# Reading nanobody mutations against a DUF5666 protein

The target is a DUF5666 domain-containing protein from Pseudoalteromonas: MAIPGLIRNFESDTPLPANRFVAADIGDFMATNATGIQSPILGVTEQGTDKKLRVDVVMTQLAPIELGGDFAGGEYAVSDSEGRAIPLDPAAHTEDTEIHVAGKVLEKGDAGTIVDIHIAPFVIIK

The starting nanobody, numbered sequentially along its chain, is: EVQLVESGGGLVQAGGSLRLFCAASGFTGSIFLMAWLRQAPGKRREWVAMIDDEGDPNYADSVKDRFTISRDNAKNTVSLQMNSLKPEDTAIYFCAAYIPDPYRPLNYAIHWGQGTQVTVSS

A model of the two together, with the target as the first chain:
């Protein structure tokens, strides 16, 4: 028997695509698009928003994520401006910023493909 | 007080090899990630290699198959074996370590060493 990860229904003010990182938004159970390396990661959209702007978010374990860059497998991932996974780059850290890491991408993949991420958020603090 | 001390830099002919070492001290607990970055004159600092606490390494495309990162968790050291060196590898090489914040779990501060010079002559 598979143990499902934590999946919760959220609302969004805008449509959200499937297989993207999302951040918590202001309000009870509100989600919004993750927009970059400083976006705190709530989880990954499963199927994206429905016509009433409700969305299921995978918050733990494995989720299929759309890649915004090329991965070698076993690399840590952060969000690009559209909530796609890009590899962590330590040189992008500045003294004024935090980097919010979403987890580890488990397999090799090219930008534009969908692969599994192990959701395990952590923060590189300024 | 966290301290990272690099060593092993020097002058080497193109095609040659060097091994860099970095030792971390002055903290409690374990280090999550250890990394090497480099900065050539007039260029931005760039990432070279990193290795997490499970020993999973990752490399920049420019050094894949030539450089090997490894770590010794008992000694809190990381090394970088650099083979088939090219003049464009000439840079100051910096060690970095991601050290846990003592009060906020899963928050890591990055700490830097002073750097060690690697010069590759043609």
């Amino acid at each position: 028997m598979a143990i499902p990860g934590l999946i919760r229904n959220f609302e969004s003010d805008t449509p959200l695509p499937a297989n993207r990182f999302v951040a918590a938004d202001i309000g009870d159970f509100m989600a919004t698009n993750a927009t970059g390396i400083q976006s705190p990661i709530l989880g990954v959209t499963e199927q994206g928003t429905d016509k009433k702007l409700r969305v299921d978010v995978v918050m733990t374990q494995l989720a299929p994520i759309e890649l915004g860059g090329d991965f070698a497998g076993g690399e840590y991932a952060v969000s690009d401006s559209e909530g796609r996974a890009i590899p962590l780059d330590p040189a992008a850290h500045t003294e004024d910023t935090e980097i919010h890491v979403a987890g580890k991408v488990l397999e090799k993949g090219d930008a534009g493909t969908i692969v599994d991420i192990h959701i395990a958020p952590f923060v590189i603090i300024k | 007080e966290v301290q990272l001390v690099e060593s092993g830099g020097g002058l080497v002919q193109a095609g040659g090899s060097l091994r860099l070492f970095c030792a971390a001290s002055g903290f409690t607990g374990s280090i999550f990630l250890m990394a090497w970055l480099r900065q050539a004159p007039g260029k931005r600092r760039e990432w070279v290699a990193m290795i997490d606490d499970e020993g999973d390494p990752n490399y920049a495309d420019s050094v894949k198959d030539r450089f090997t990162i490894s770590r010794d968790n008992a000694k809190n050291t990381v090394s970088l074996q650099m083979n088939s060196l090219k003049p464009e590898d000439t840079a100051i090489y910096f060690c970095a370590a991601y050290i846990p914040d003592p009060y906020r779990p899963l928050n890591y501060a990055i700490h830097w060493g002073q750097g060690t010079q690697v010069t590759v002559s043609s």

Every structure and binding outcome described here comes from computational prediction, not measurement.

## 1. I31A+A109H

How does I31A+A109H affect recognition of the target? Predicted recognition improves, and this variant becomes the parent sequence.

In the binder's CDR3, A109 touches only target I125, whereas histidine also reaches target K126 and hydrogen-bonds to its backbone. CDR1 position 31 makes no lasting contact before or after, so histidine is the likelier contributor, though neither mutation is tested alone.

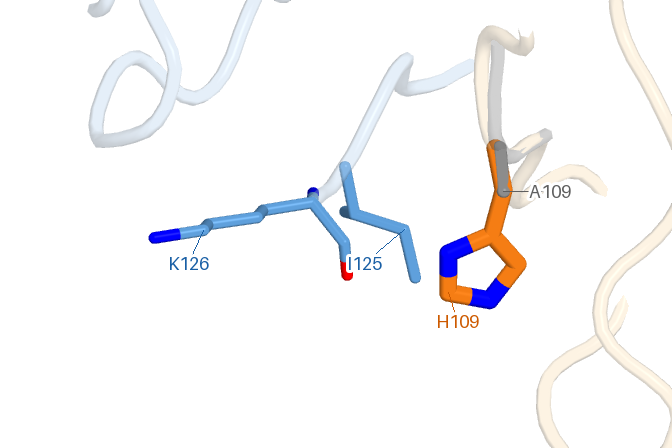
A109H, with the old side chain gray, the new one orange, and target I125 and K126 blue. Throughout, dashed lines are the polar contacts of just the one model drawn; the text counts only contacts that most of the models share.

## 2. R104F

Would the nanobody bind better or worse after R104F? Worse, the prediction suggests.

This CDR3 arginine only grazes target I125, and phenylalanine finds no steady partner. Binder I110 gains a backbone hydrogen bond, but D101, L106 and N107 lose packing against the target, so the arginine may help shape the loop.

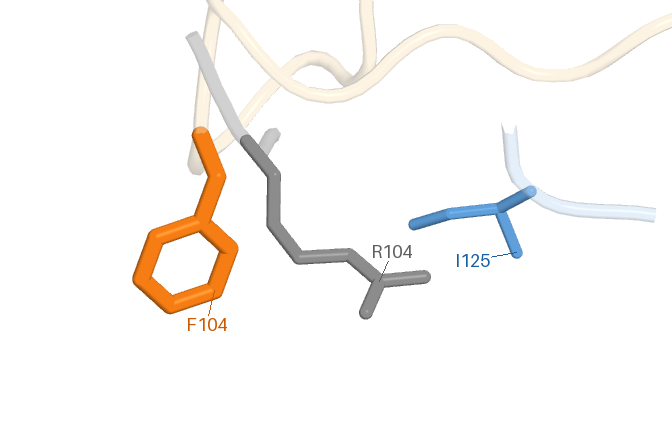
R104F beside target I125.

## 3. Y108N+H109F

Would you call the Y108N+H109F variant a stronger or weaker binder? Far weaker, as modelled.

In the parent sequence, binder Y108 rests against target F122 and forms backbone hydrogen bonds with the strand carrying V123 and I125, while H109 meets target I125 and K126. The variant cannot be placed reliably, and either mutation could be responsible.

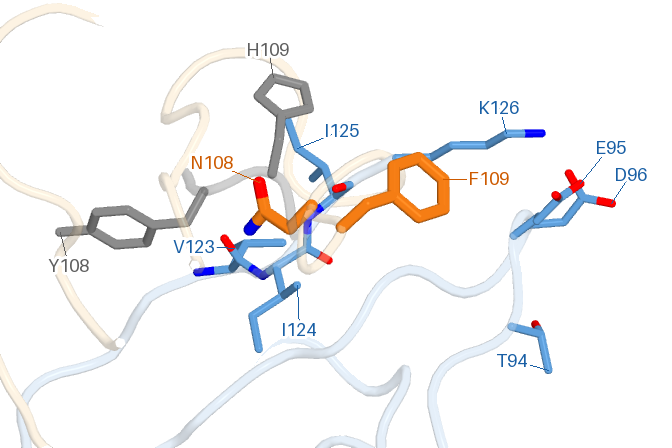
Y108N+H109F overlaid on the parent pose, near target T94 to D96 and V123 to K126.

## 4. D101F

How does D101F alter the interaction? The computed interaction is greatly diminished.

Binder D101 lies against target I125, and with phenylalanine no convincing complex emerges. That contact hardly explains so large a loss; perhaps CDR3 needs a small or polar residue here to keep its shape.

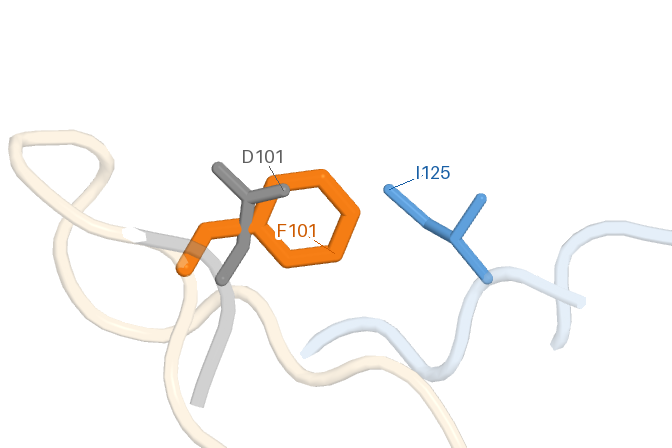
D101F with target I125.

## 5. L106N

What does L106N do to recognition? It looks essentially the same in the prediction, and the parent sequence stays.

Like leucine, asparagine in this CDR3 position touches target F122 and pairs with the backbone of V123. That hydrogen bond uses main-chain atoms, which may explain the tolerance.

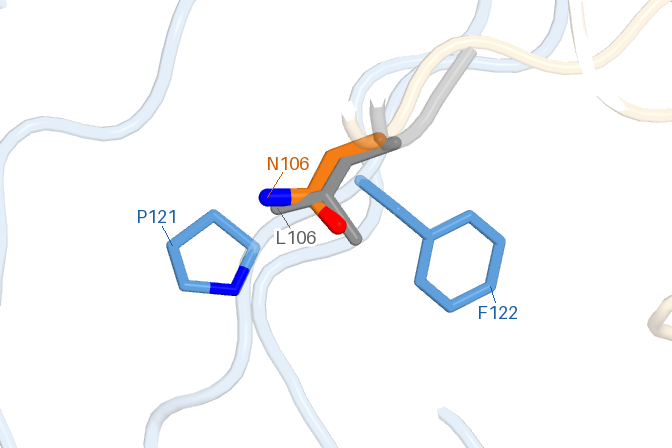
L106N near target P121 and F122.

## 6. H109G

Is binding better or worse with H109G? It is predicted to be much worse.

Glycine removes the binder side chain that meets target I125 and K126, and no dependable binding mode remains. It also makes the backbone more flexible, which could unsettle the adjacent strand pairing.

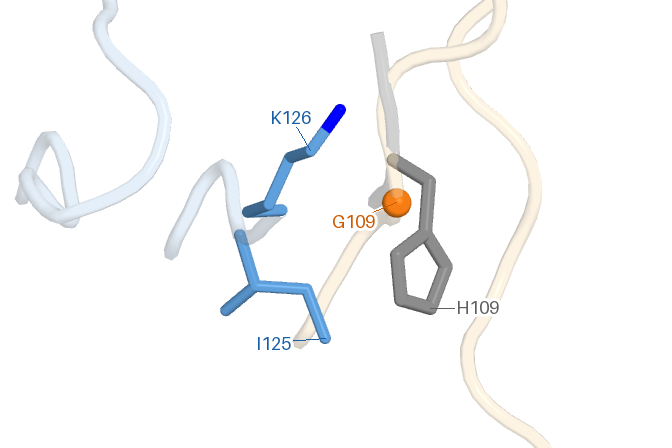
H109G alongside target I125 and K126.

## 7. Y108S+H109Q

If Y108S+H109Q were made, would the binder be stronger or weaker? The expected result is far weaker.

The binder's rings against target F122, I125 and K126 give way to non-aromatic polar groups, and its placement becomes uncertain. Lost packing is a plausible cause, but the two effects cannot be separated.

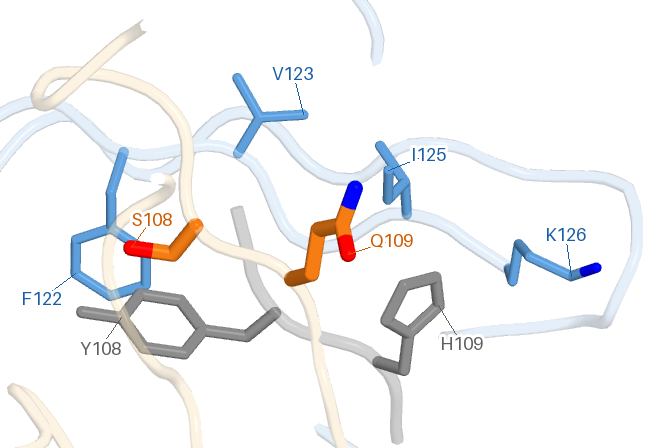
Y108S+H109Q with target F122, V123, I125 and K126.

## 8. Y108F

What happens to the interaction with Y108F? It is diminished in the model.

Phenylalanine keeps the contact with target F122 and the backbone bonds to V123 and I125, yet binder D101 and N107 lose packing on that strand. Only a hydroxyl is removed, so it may help position CDR3 indirectly.

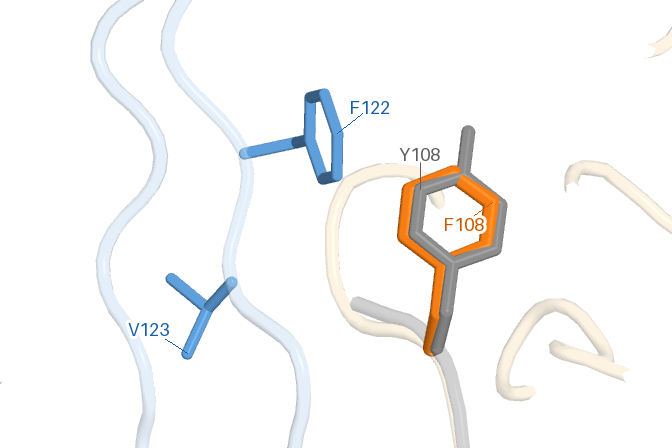
Y108F beside target F122 and V123.

## 9. D52I

How well is the target recognised after D52I? Predicted recognition suffers severely.

In CDR2, binder D52 touches and hydrogen-bonds to target Y76 and forms a salt bridge with target K104. Isoleucine can supply neither polar interaction, which probably explains why the variant finds no reliable position.

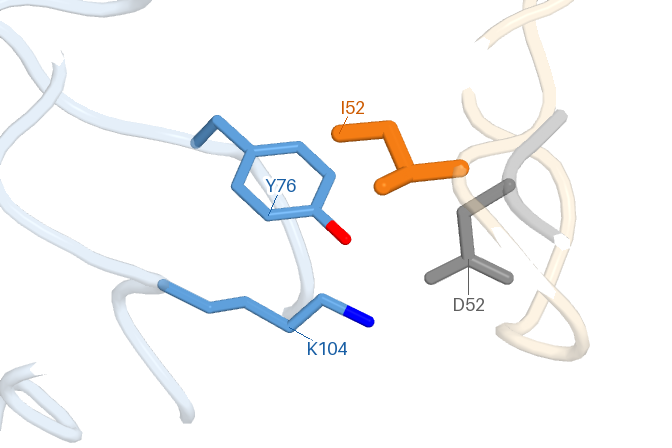
D52I superimposed on the parent pose, with target Y76 and K104.

## 10. M50I+N58K

After M50I+N58K, would the nanobody bind better or worse? Worse, by the computation.

Binder M50 rests on target P90, which the shorter isoleucine only brushes. Lysine at binder position 58 lies against target G74 and E75 but loses asparagine's hydrogen bond to the G74 backbone. Either CDR2 change could account for the decline.

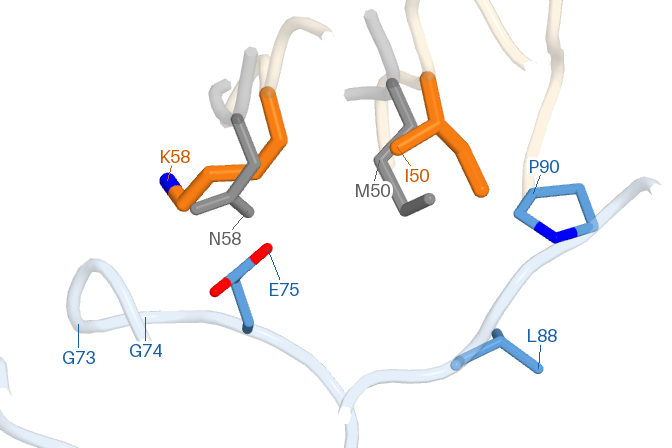
M50I+N58K among target G73, G74, E75, L88 and P90.

## 11. N107Y

Does N107Y give a stronger or weaker binder? A stronger one is predicted, and it becomes the parent sequence.

Both residues contact target V123 and I125, but a broad ring probably covers these hydrophobic side chains better. Binder I110 also gains a backbone hydrogen bond to target I125, although binder N58 loses its hydrogen bond and D101 its packing.

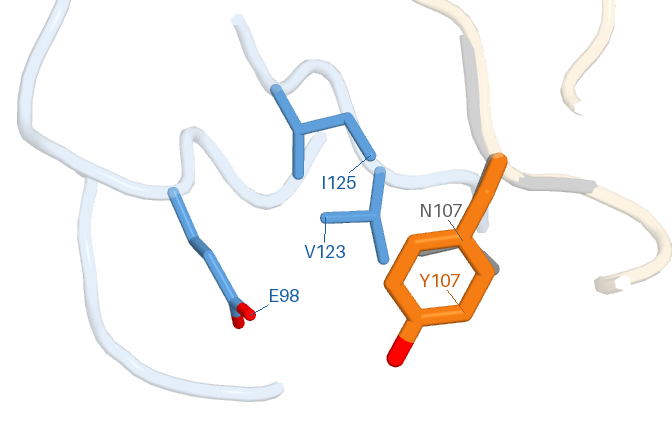
N107Y with target E98, V123 and I125.

## 12. D52N+Y108E

In what way does D52N+Y108E change the interaction? The modelled interaction is sharply diminished.

Asparagine removes the charge that pairs with target K104, while glutamate puts a charge where a ring meets target F122. No trustworthy arrangement results, and both mutations are plausible causes.

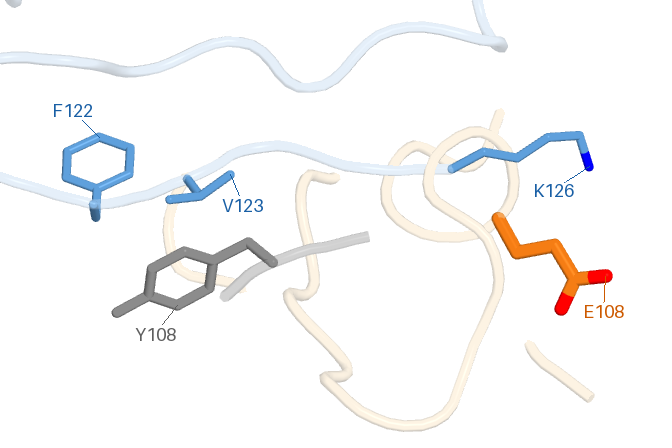
Y108E laid onto the parent pose, near target F122, V123 and K126.

## 13. D56Y+Y108F

What effect does D56Y+Y108F have on recognition? Essentially none is predicted, so the parent sequence is kept.

Binder position 56 trades a salt bridge with target K104 for packing on G74. Binder F108 preserves the tyrosine's contacts, while D52 loses its hydrogen bond to target Y76. Since Y108F alone is unfavorable in variant 8, either D56Y or the inherited Y107 may compensate.

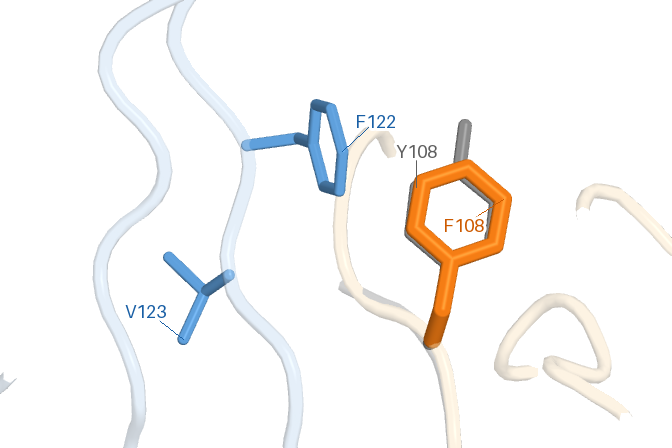
The Y108F mutation with target F122 and V123.

## 14. L106I

Should binding be better or worse after L106I? Neither; it is expected to be similar, and leucine stays.

Isoleucine retains the contact with target F122 and the backbone bond to V123. Together with L106N, this suggests that the backbone matters more here than the exact side chain.

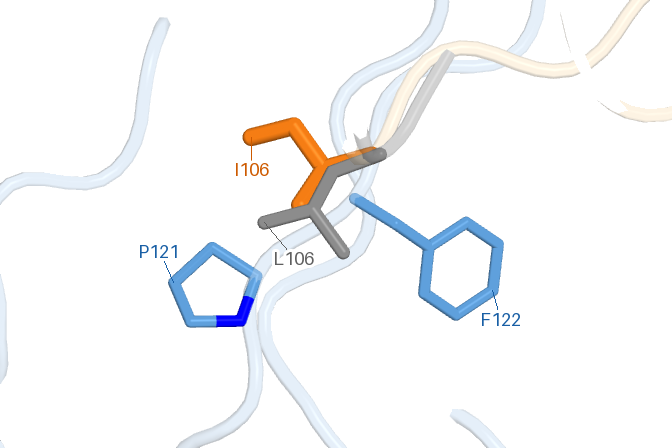
L106I next to target P121 and F122.

## 15. H109D

With H109D, is the binder stronger or weaker? Weaker, according to the prediction.

Aspartate still touches target I125 but loses the packing and hydrogen bond at K126, and forms no salt bridge with that lysine, perhaps for lack of reach. Binder Y107 also loses contact with I125, though N58 regains its bond to target G74.

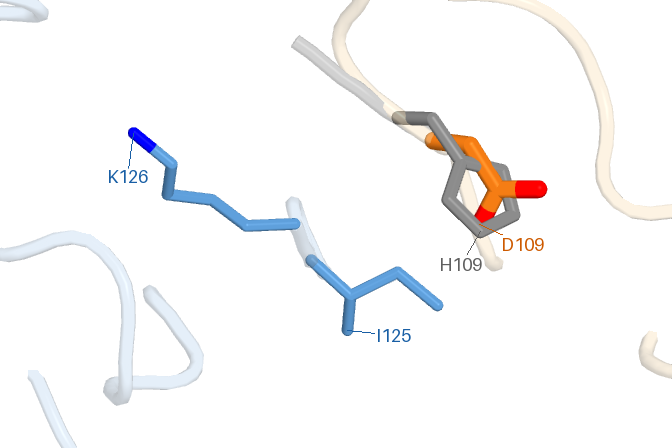
H109D near target I125 and K126.

## 16. L33H

How does the interaction respond to L33H? It is predicted to diminish.

Both side chains at this CDR1 position contact target Y76. However, binder F32 loses its packing on Y76, D52 its hydrogen bond to it, and D56 its salt bridge with target K104. The more polar ring seems to disturb its neighbors.

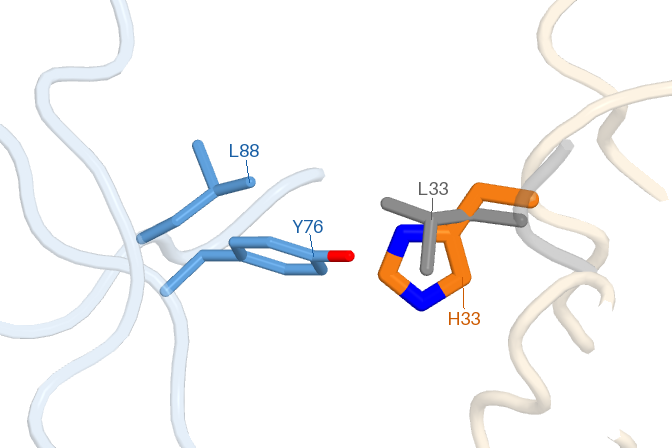
L33H with target Y76 and L88.

## 17. I110E

How does recognition fare with I110E? Computed recognition improves, and the mutation is kept.

Glutamate gives up isoleucine's packing on target I124, keeps the backbone bond to I125, and adds packing and a salt bridge with K126. That charge pairing probably drives the gain. Elsewhere, binder N58 recovers its bond to target G74, while F32 loses touch with target Y76.

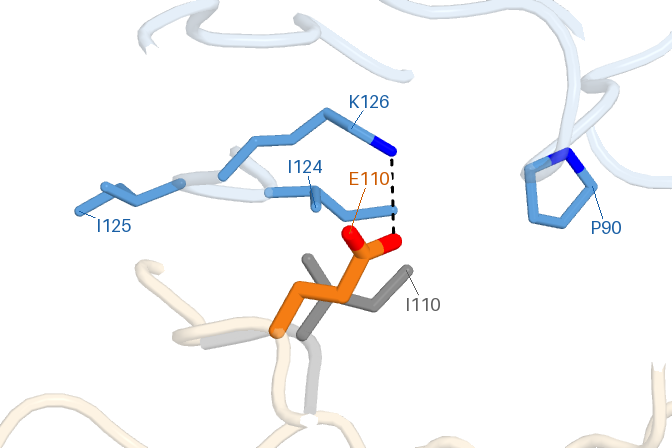
I110E among target P90, I124, I125 and K126.

## What this target wants

The best design is variant 17, carrying I31A+N107Y+A109H+I110E, and it is predicted to bind far better than the start: EVQLVESGGGLVQAGGSLRLFCAASGFTGSAFLMAWLRQAPGKRREWVAMIDDEGDPNYADSVKDRFTISRDNAKNTVSLQMNSLKPEDTAIYFCAAYIPDPYRPLYYHEHWGQGTQVTVSS

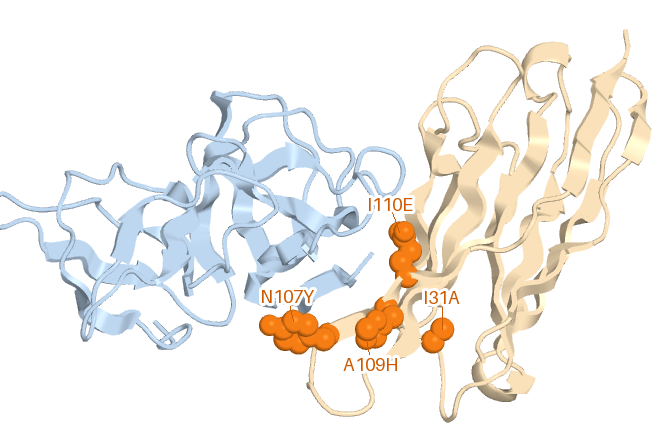
The final complex, with the target pale blue, the binder pale orange, and side chains that differ from the start as orange spheres.

The predictions favor a CDR3 whose backbone, at positions 106, 108 and 110, pairs with the target strand at V123 and I125. Along it they prefer tyrosine at 107 over target V123 and I125, tyrosine at 108 against F122, histidine at 109 against I125, and glutamate at 110, which takes over the K126 contact from H109. Position 106 accepts leucine, isoleucine or asparagine.

Beyond CDR3, they favor hydrophobic binder L33 against target Y76, and acidic D52 engaging Y76 and K104. Binder L37, W47 and M50 cover the target loop around P90, F32 meets target F122, and N58 bonds to the G74 backbone.

The predictions argue against phenylalanine at binder 101 or 104, glycine or aspartate at 109, isoleucine at 52, histidine at 33, and M50I+N58K. Every variant lacking an aromatic ring at 108 also fares far worse, though each carries a second mutation.